# Shaping a minibinder against a DJ-1/PfpI family protein

The target is a DJ-1/PfpI family protein: MKKILLITGDFSEDYEVMVPWQALNMLGFRVDVVCPGKRTGEFIKTAIHDFEGDQTYTEKPGHLFRLTASFDDIRLQEYSGVYISGGRSSEYLRLNKSVLDIVHYAMNLTLPVAAICHGPQILAAAGVLKGRKLTGYFTVKPEVEMAGGQWVTAADDEAIVDGNLITATTWMGHPAILRHFITQMGTSIIH

The starting binder is: SPDYAKLSKDEKRQLLRKLLDRVQEKGGNEEKDALIMRSVKAVEDGDGEAFQAAVDELARLLAQ

Structure prediction before any mutation:
Amino acid sequence: MKKILLITGDFSEDYEVMVPWQALNMLGFRVDVVCPGKRTGEFIKTAIHDFEGDQTYTEKPGHLFRLTASFDDIRLQEYSGVYISGGRSSEYLRLNKSVLDIVHYAMNLTLPVAAICHGPQILAAAGVLKGRKLTGYFTVKPEVEMAGGQWVTAADDEAIVDGNLITATTWMGHPAILRHFITQMGTSIIH
Amino acid sequence: SPDYAKLSKDEKRQLLRKLLDRVQEKGGNEEKDALIMRSVKAVEDGDGEAFQAAVDELARLLAQ
């Protein structure tokens, strides 16, 4: 059974935690959802982000999401891929050395790494974007470029694939980012 | 043993992905995990000699 590490935290975008967790579990992956400083069975609080015509997203309280693994117990070598949720959690997760180390090693091991919305802020802080093509939530473009990434403006329902790195703009991109992510782990869907 | 030290960074990273897959297939442990992490560090540092040593030892453990 292939295992996926889903890195999240308080005020991650609600769909960007729940949808990958549900979709990847439905496909038969074990999905370990972790947050620094928290244990299996503890919760994060999510936020709902919508695009209502303002200069950026609006934000409402989301759900309590029950973590499925303890952050301090993870061993990256057991995982076949890393998925990084977006939302506001990226603001502080990018400061966490252990999170940055995990992402650094995942990229250097050429594991599939998916990052959506604000998730690329963590990749930028980990110093793994030099010469890489990616997208994200449009407000992270300067941070991605300052970290040496090659920004690609993508449609809401697109994913950008650069080797092992798969990125998308917002939760509307879930079908695309998840399809590419599972393909990199050797899963195909036959209709 | 093969001359892993002369591989490019990209070739070393691809080799590490394959070695990780084999570790997961055969079952990992602290020693194998540490060798994977040492190999990643060696690629980052451009230390071909350290990379060679770590990969040779990992290959030995995987052959057991």

All structures and outcomes here are computed predictions, and none has been checked by experiment.

## Helix 2 and its neighbors

What does mutating binder Glu31 to Ala do to target engagement?

Prediction: Probably no change. Neither side chain at this helix 2 position makes steady contact with the target, so removing the charge apparently costs little. The starting design remains the baseline.

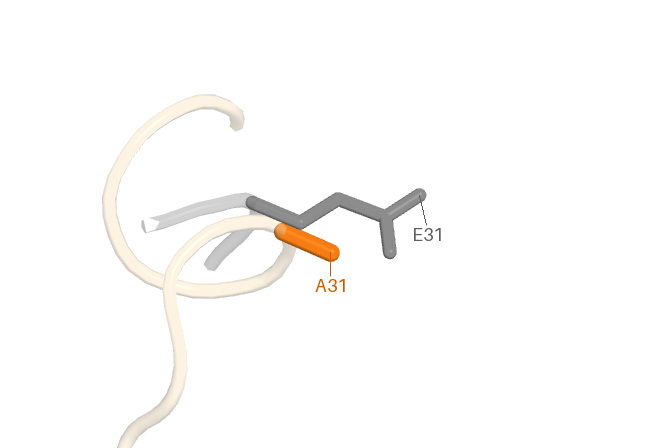
Binder Glu31 to Ala, with the old side chain gray and the new one orange; target residues, blue in close-ups, are too distant to appear. Here and below, any dashes link polar atoms that lie close in one sampled model; a bond that most other predictions lack is treated as absent in the text.

Do Asn29 to Val and Val40 to Leu, together, affect how the binder binds?

Prediction: They seem to; binding weakens. In the binder's loop, Asn29 only grazes target Arg75, whereas Val29 rests on target Gln77. On helix 2, Leu40 keeps valine's target partners, Tyr105, Asn108 and Leu109. Binder Glu30 gains a salt bridge to Arg75, but binder Arg13 loses its backbone hydrogen bond to target Thr110. Neither mutation can be blamed individually, and the baseline stays.

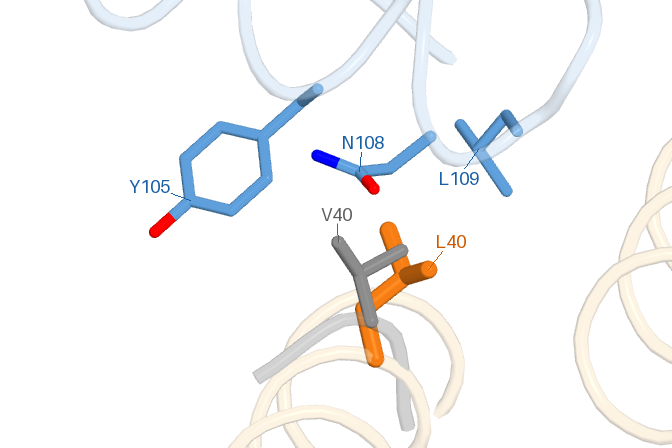
Binder Val40 to Leu beside target Tyr105, Asn108 and Leu109.

Suppose we can afford only variants that improve binding. Does binder Met37 to Leu with Glu44 to Tyr qualify?

Prediction: It doesn't; binding goes down. Both sit on helix 2. Methionine spans target Gln77 and Tyr105, but the shorter leucine reaches only Tyr105. Tyr44 lies against target His104 without glutamate's hydrogen bond to it. Either loss could matter, and neither mutation is kept.

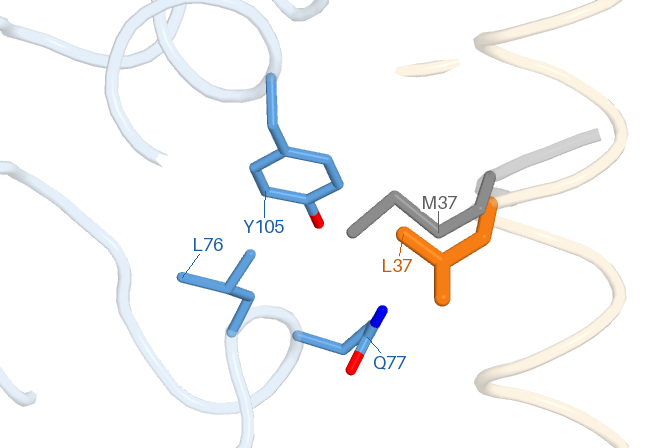
Binder Met37 to Leu near target Leu76, Gln77 and Tyr105.

How would you rate binder Gln24 to Glu with Met37 to Ile?

Prediction: Very harmful, most likely. No reliable bound arrangement emerges. In the baseline, Gln24 on helix 1 hydrogen-bonds to the backbone of target Gln77 and Tyr79. Glutamate lacks the amide's ability to donate such bonds, and branched isoleucine lacks methionine's reach, so either could be responsible. The baseline stands.

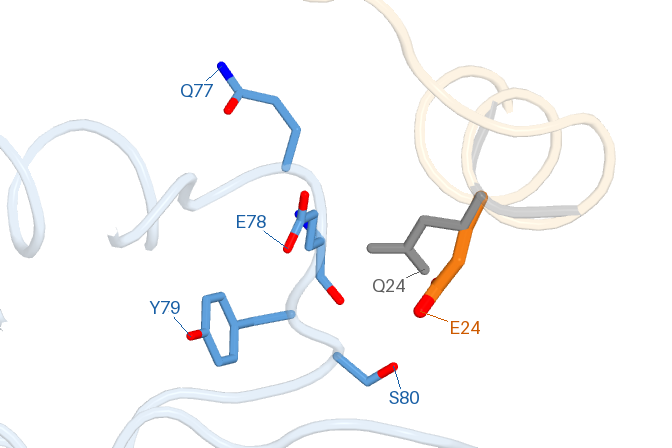
Binder Gln24 to Glu, laid onto the earlier pose, near target Gln77, Glu78, Tyr79 and Ser80.

## The surface around target Tyr105 and Leu109

What follows for target engagement if binder Arg13 becomes Val?

Prediction: Probably much stronger engagement. Arg13, on helix 1, hydrogen-bonds to target Asn108 and, through its backbone, to Thr110. Valine gives up those bonds and nestles against target Leu109 and Thr110. Binder Leu16 and Arg17 also settle onto Leu109, which suggests that covering this hydrophobic side chain is worth more than the lost polar contacts. This design becomes the baseline.

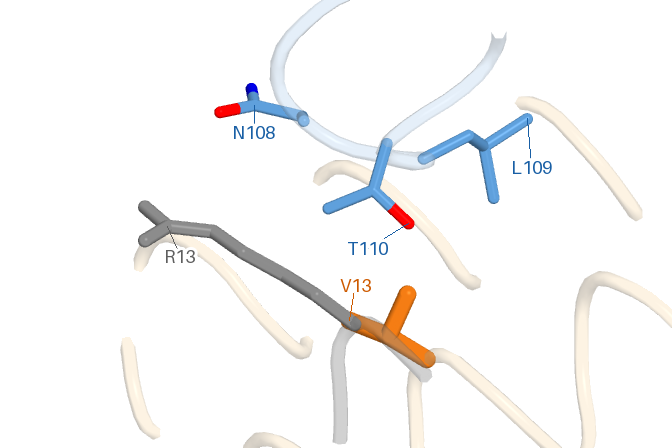
Binder Arg13 to Val beside target Asn108, Leu109 and Thr110.

Does binder Val13 to Arg, together with Glu44 to Asp, affect binding?

Prediction: It seems to; binding weakens greatly. Arginine recovers its hydrogen bonds, but binder positions 13, 16 and 17 all leave target Leu109. Aspartate, a carbon shorter than glutamate, loses the hydrogen bond to target His104. Undoing the valine gain plausibly explains much of the drop, though Asp44 may add to it. The baseline keeps Val13 and Glu44.

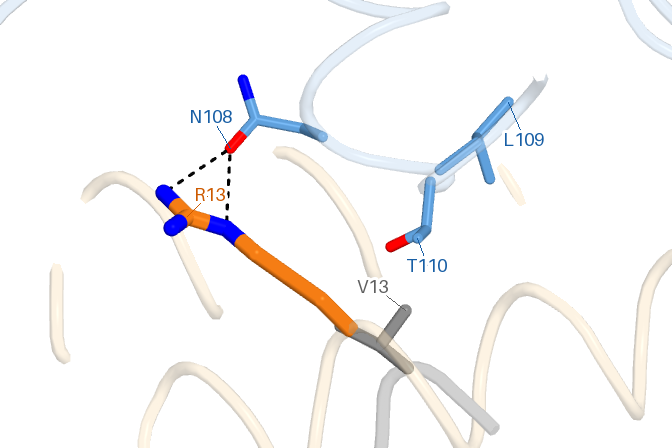
Binder Val13 to Arg beside target Asn108, Leu109 and Thr110.

If only better binding earns a place, does binder Asn29 to Glu with Met37 to Tyr qualify?

Prediction: It doesn't; binding falls sharply, with no dependable placement on the target. A rigid ring may fit poorly where flexible Met37 lies across target Gln77 and Tyr105. The new charge in the loop, near target Arg75, is an equally unresolved factor. Both mutations are dropped.

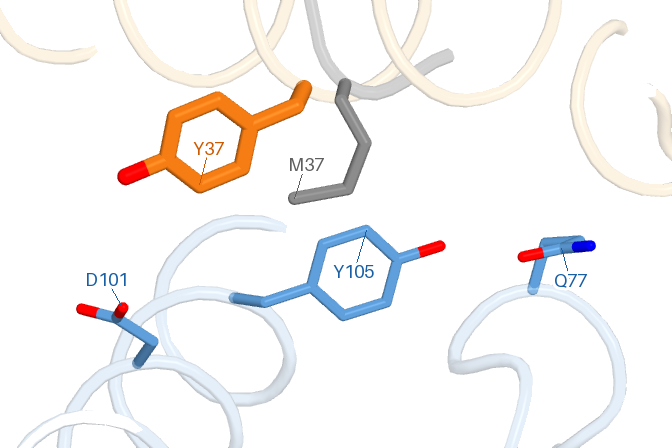
Binder Met37 to Tyr near target Gln77, Asp101 and Tyr105.

What rating would you give binder Glu30 to Asp with Val40 to Leu?

Prediction: Beneficial, most likely. Glu30 has no steady partner in the baseline, whereas Asp30 forms a salt bridge with target Arg75, and the backbone of neighboring binder Asn29 also bonds to that arginine. The larger Leu40 adds target Asn108 to its contacts with Tyr105 and Leu109. Since Leu40 also appears in an earlier, poorer design, its value may depend on context. Both mutations enter the baseline.

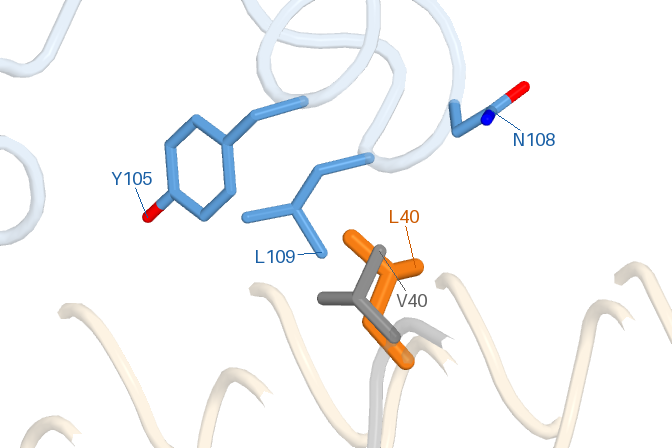
Binder Val40 to Leu against target Tyr105, Asn108 and Leu109.

## Helix 1 and the loop

How does target engagement respond to binder Leu16 to Gln with Leu20 to Phe?

Prediction: Probably much weaker engagement. Leu16 lies on target Leu109, which polar glutamine only brushes. Phe20 extends beyond leucine's partner, target Gln77, to Leu76, Leu109 and Leu111, yet binder Val13 and Arg17 lose their hold on Leu109. The ring's extra contacts apparently cannot make up for the disrupted cluster, and may help disrupt it. The baseline is unchanged.

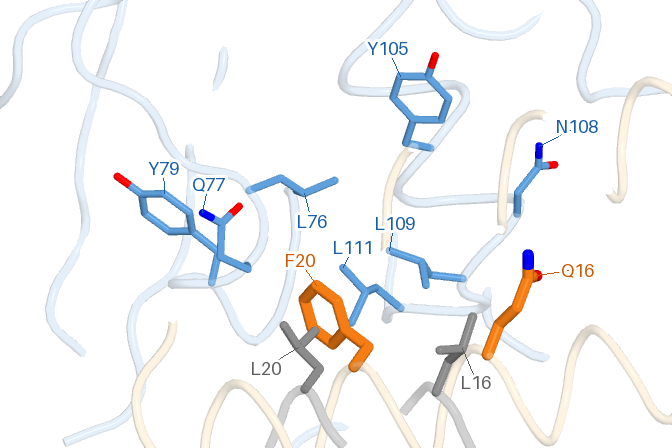
Binder Leu16 to Gln and Leu20 to Phe near target Leu76, Gln77, Asn108, Leu109 and Leu111.

Is binding affected by binder Arg17 to Tyr with Asp30 to Leu?

Prediction: It seems so; binding weakens drastically, and the complex has no trustworthy arrangement. In the baseline, Arg17 lies along target Leu109 and Leu111 and hydrogen-bonds to both the side chain and backbone of Thr110. Tyrosine is unlikely to reproduce that, and leucine cannot form Asp30's salt bridge to target Arg75. Neither mutation is retained.

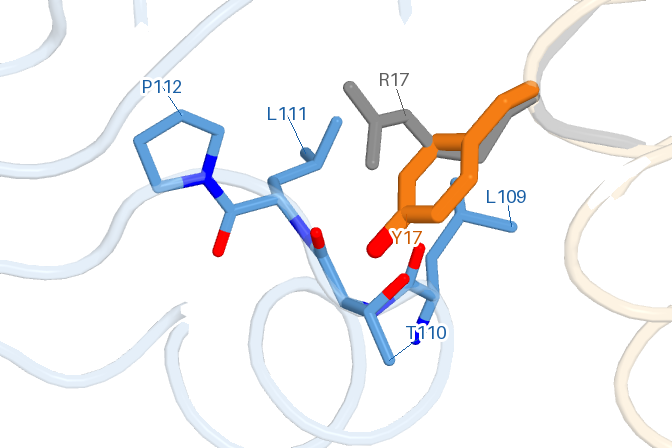
Binder Arg17 to Tyr, laid onto the earlier pose, near target Leu109, Thr110, Leu111 and Pro112.

On a budget reserved for improvements, does binder Leu20 to Phe with Leu40 to Tyr qualify?

Prediction: It doesn't; binding drops steeply, and the binder's position becomes uncertain. Aromatic rings replace the leucines that meet target Gln77 and the Tyr105, Asn108 and Leu109 patch. Crowding is a plausible cause, though neither ring is tested alone. Both leucines stay.

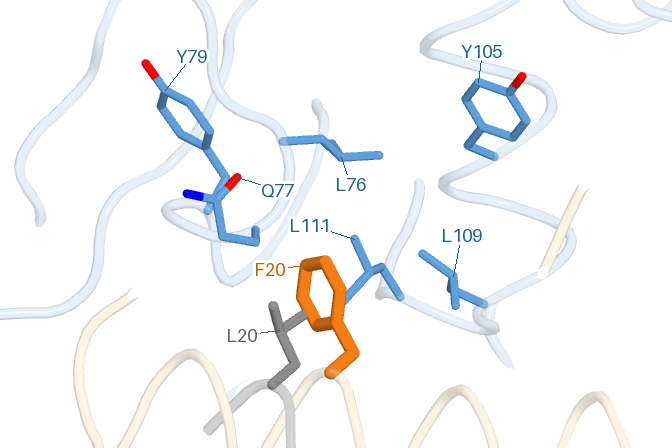
Binder Leu20 to Phe near target Leu76, Gln77, Tyr105, Leu109 and Leu111.

How do you rate binder Asn29 to Val with Lys32 to Ala?

Prediction: Beneficial, most likely. The backbone at position 29, already bonded to target Arg75, now bonds to Gln77 too. Lys32, early in helix 2, has no steady contact, but alanine sits against Gln77. Binder Val23 also meets Gln77, and binder Asp33 gains a bond to the backbone of target Leu76.

Trimming the lysine may let this region settle closer. Val29 also occurs in an earlier, poorer design, however, and the gain can be assigned only to the pair. Both join the baseline.

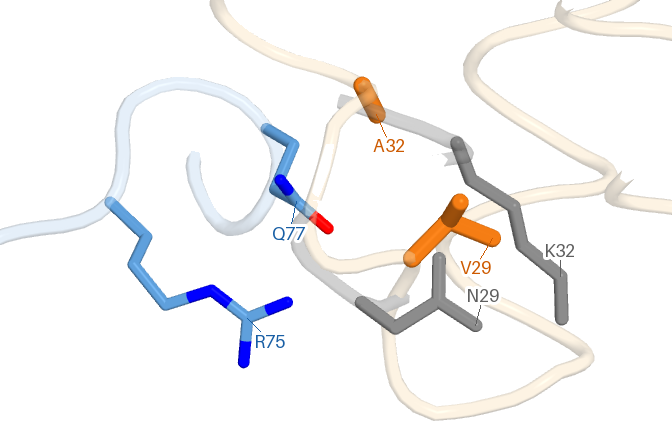
Binder Asn29 to Val and Lys32 to Ala beside target Arg75 and Gln77.

## The surface around target Gln77

What consequence does binder Asp33 to Ser have for target engagement?

Prediction: Probably far weaker engagement. Asp33, on helix 2, fits against target Arg75, Leu76 and Gln77, hydrogen-bonding to the backbone of the latter two and to the Gln77 side chain. Serine retains only a bond to Gln77. A carboxylate is well suited to accepting bonds from neighboring backbone NH groups, a job a short hydroxyl apparently cannot take over. Asp33 stays.

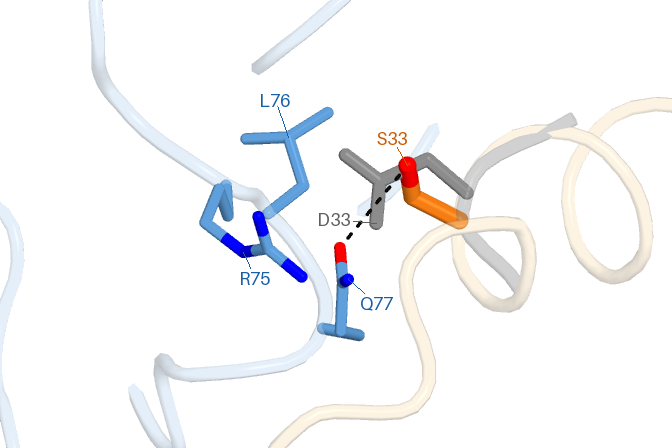
Binder Asp33 to Ser beside target Arg75, Leu76 and Gln77.

Does binder Arg17 to Tyr with Gly28 to Tyr alter binding?

Prediction: It seems to; binding weakens greatly. The binder adopts a different pose, with Tyr17 on target Leu76, Gln77 and Leu109 and arginine's bonds to Thr110 gone. Gly28, in the loop, skims target Arg75 and Gln77, while Tyr28 finds no steady partner. Losing arginine's anchoring or glycine's flexibility could each explain the shift. The baseline holds.

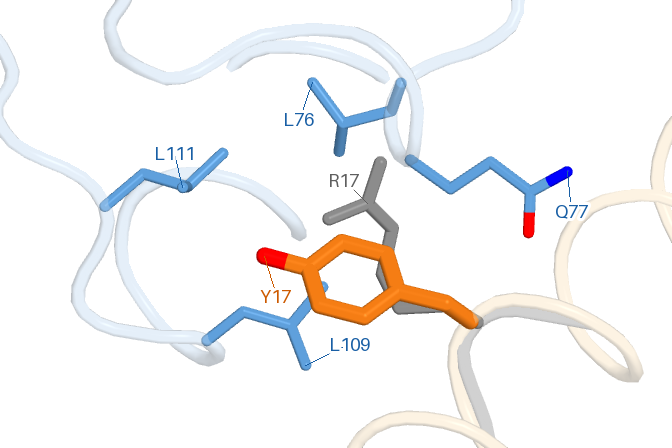
Binder Arg17 to Tyr, with the old binder laid onto the new pose, near target Leu76, Gln77, Leu109 and Leu111.

With funds only for better binding, does binder Val29 to Asn with Asp33 to Trp qualify?

Prediction: It doesn't; binding goes far down. Tryptophan covers target Leu76, Gln77, Tyr105 and Leu109 but makes none of aspartate's hydrogen bonds. Position 29 loses its backbone bonds to target Arg75 and Gln77, and binder Val13 and Arg17 slip off Leu109. As with serine, losing the carboxylate is a likely cause, although Asn29 may contribute. Neither mutation is kept.

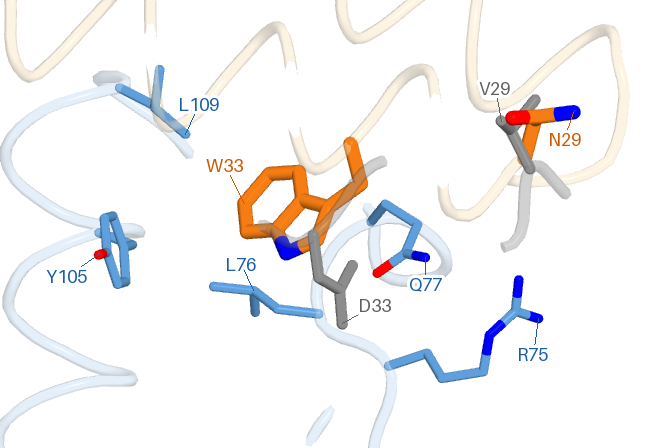
Binder Asp33 to Trp and Val29 to Asn near target Arg75, Leu76, Gln77, Tyr105 and Leu109.

## The far end of helix 2

How would you rate binder Leu40 to Ile?

Prediction: Neutral, most likely. Both isomers touch target Tyr105, Asn108 and Leu109, so this patch appears to tolerate either branching pattern at that size. The baseline retains Leu40.

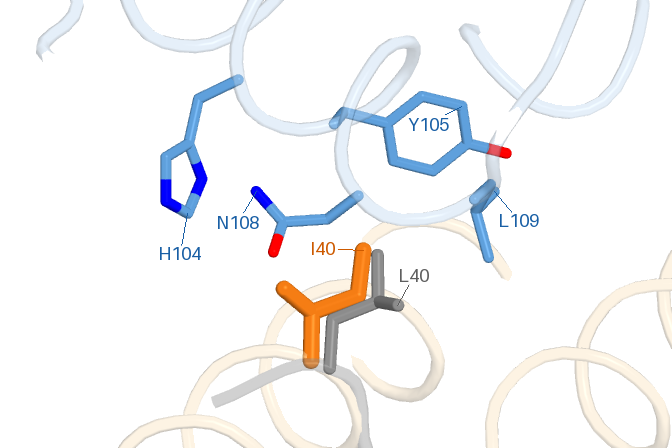
Binder Leu40 to Ile near target His104, Tyr105, Asn108 and Leu109.

What should binder Glu44 to Phe do to target engagement?

Prediction: Probably weaker engagement. Phenylalanine leans on target Asn108 but forfeits glutamate's hydrogen bond to His104. The earlier designs with Tyr44 and Asp44 also lack that bond, consistent with a need for both glutamate's reach and its carboxylate. Glu44 stays.

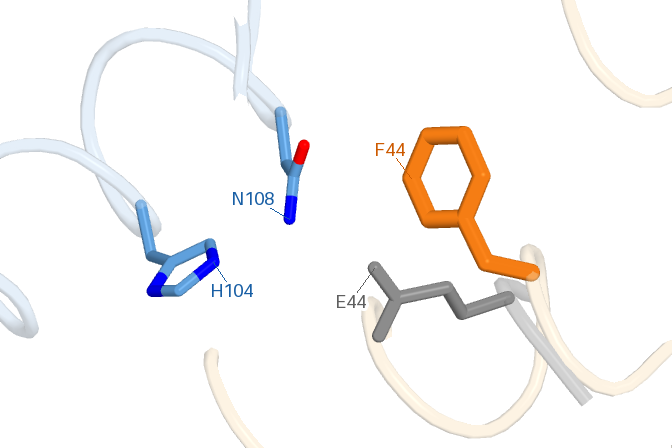
Binder Glu44 to Phe near target His104 and Asn108.

## The whole interface

The best design carries Arg13 to Val, Asn29 to Val, Glu30 to Asp, Lys32 to Ala and Val40 to Leu. It is predicted to bind far better than the start, through a confidently modelled interface.

Its sequence is: SPDYAKLSKDEKVQLLRKLLDRVQEKGGVDEADALIMRSLKAVEDGDGEAFQAAVDELARLLAQ

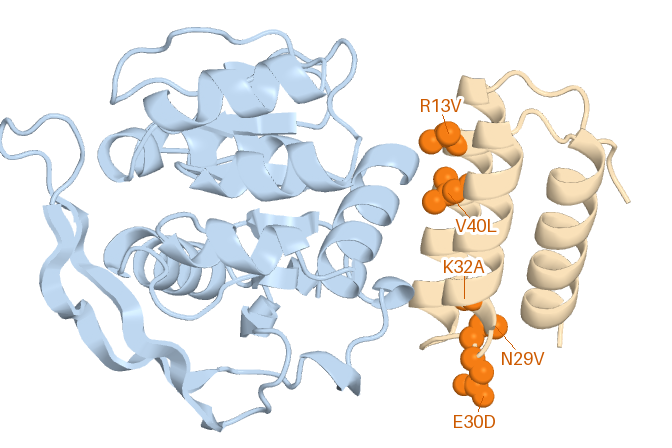
The final complex, with the target pale blue, the binder pale orange and side chains that differ from the start as orange spheres.

What does this target want from a binder? Around target Tyr105 and Leu109, the predictions favor aliphatic side chains: Val13, Leu16, Ile36, Met37 and either Leu or Ile at 40. Val13 is the one improvement traced to a single mutation. Flanking this patch, they favor binder Arg17 bonded to target Thr110 and binder Glu44 reaching target His104.

At target Arg75 through Gln77, the predictions favor hydrogen bonds to the backbone, from binder Asp33 above all and also from Gln24. Binder Leu20, Val23 and a small Ala32 surround Gln77, while Val29 bonds through its own backbone. Asp30 is carried along, but its salt bridge is not among the final steady contacts.

The predictions argue against arginine at binder position 13 and against giving up the carboxylate at 33 or 44. Every design that adds an aromatic ring also fares worse, though most carry another mutation as well. Even when a ring touches more of the target, the predictions favor the side chains that preserve the hydrogen bonds and the close fit around target Leu109.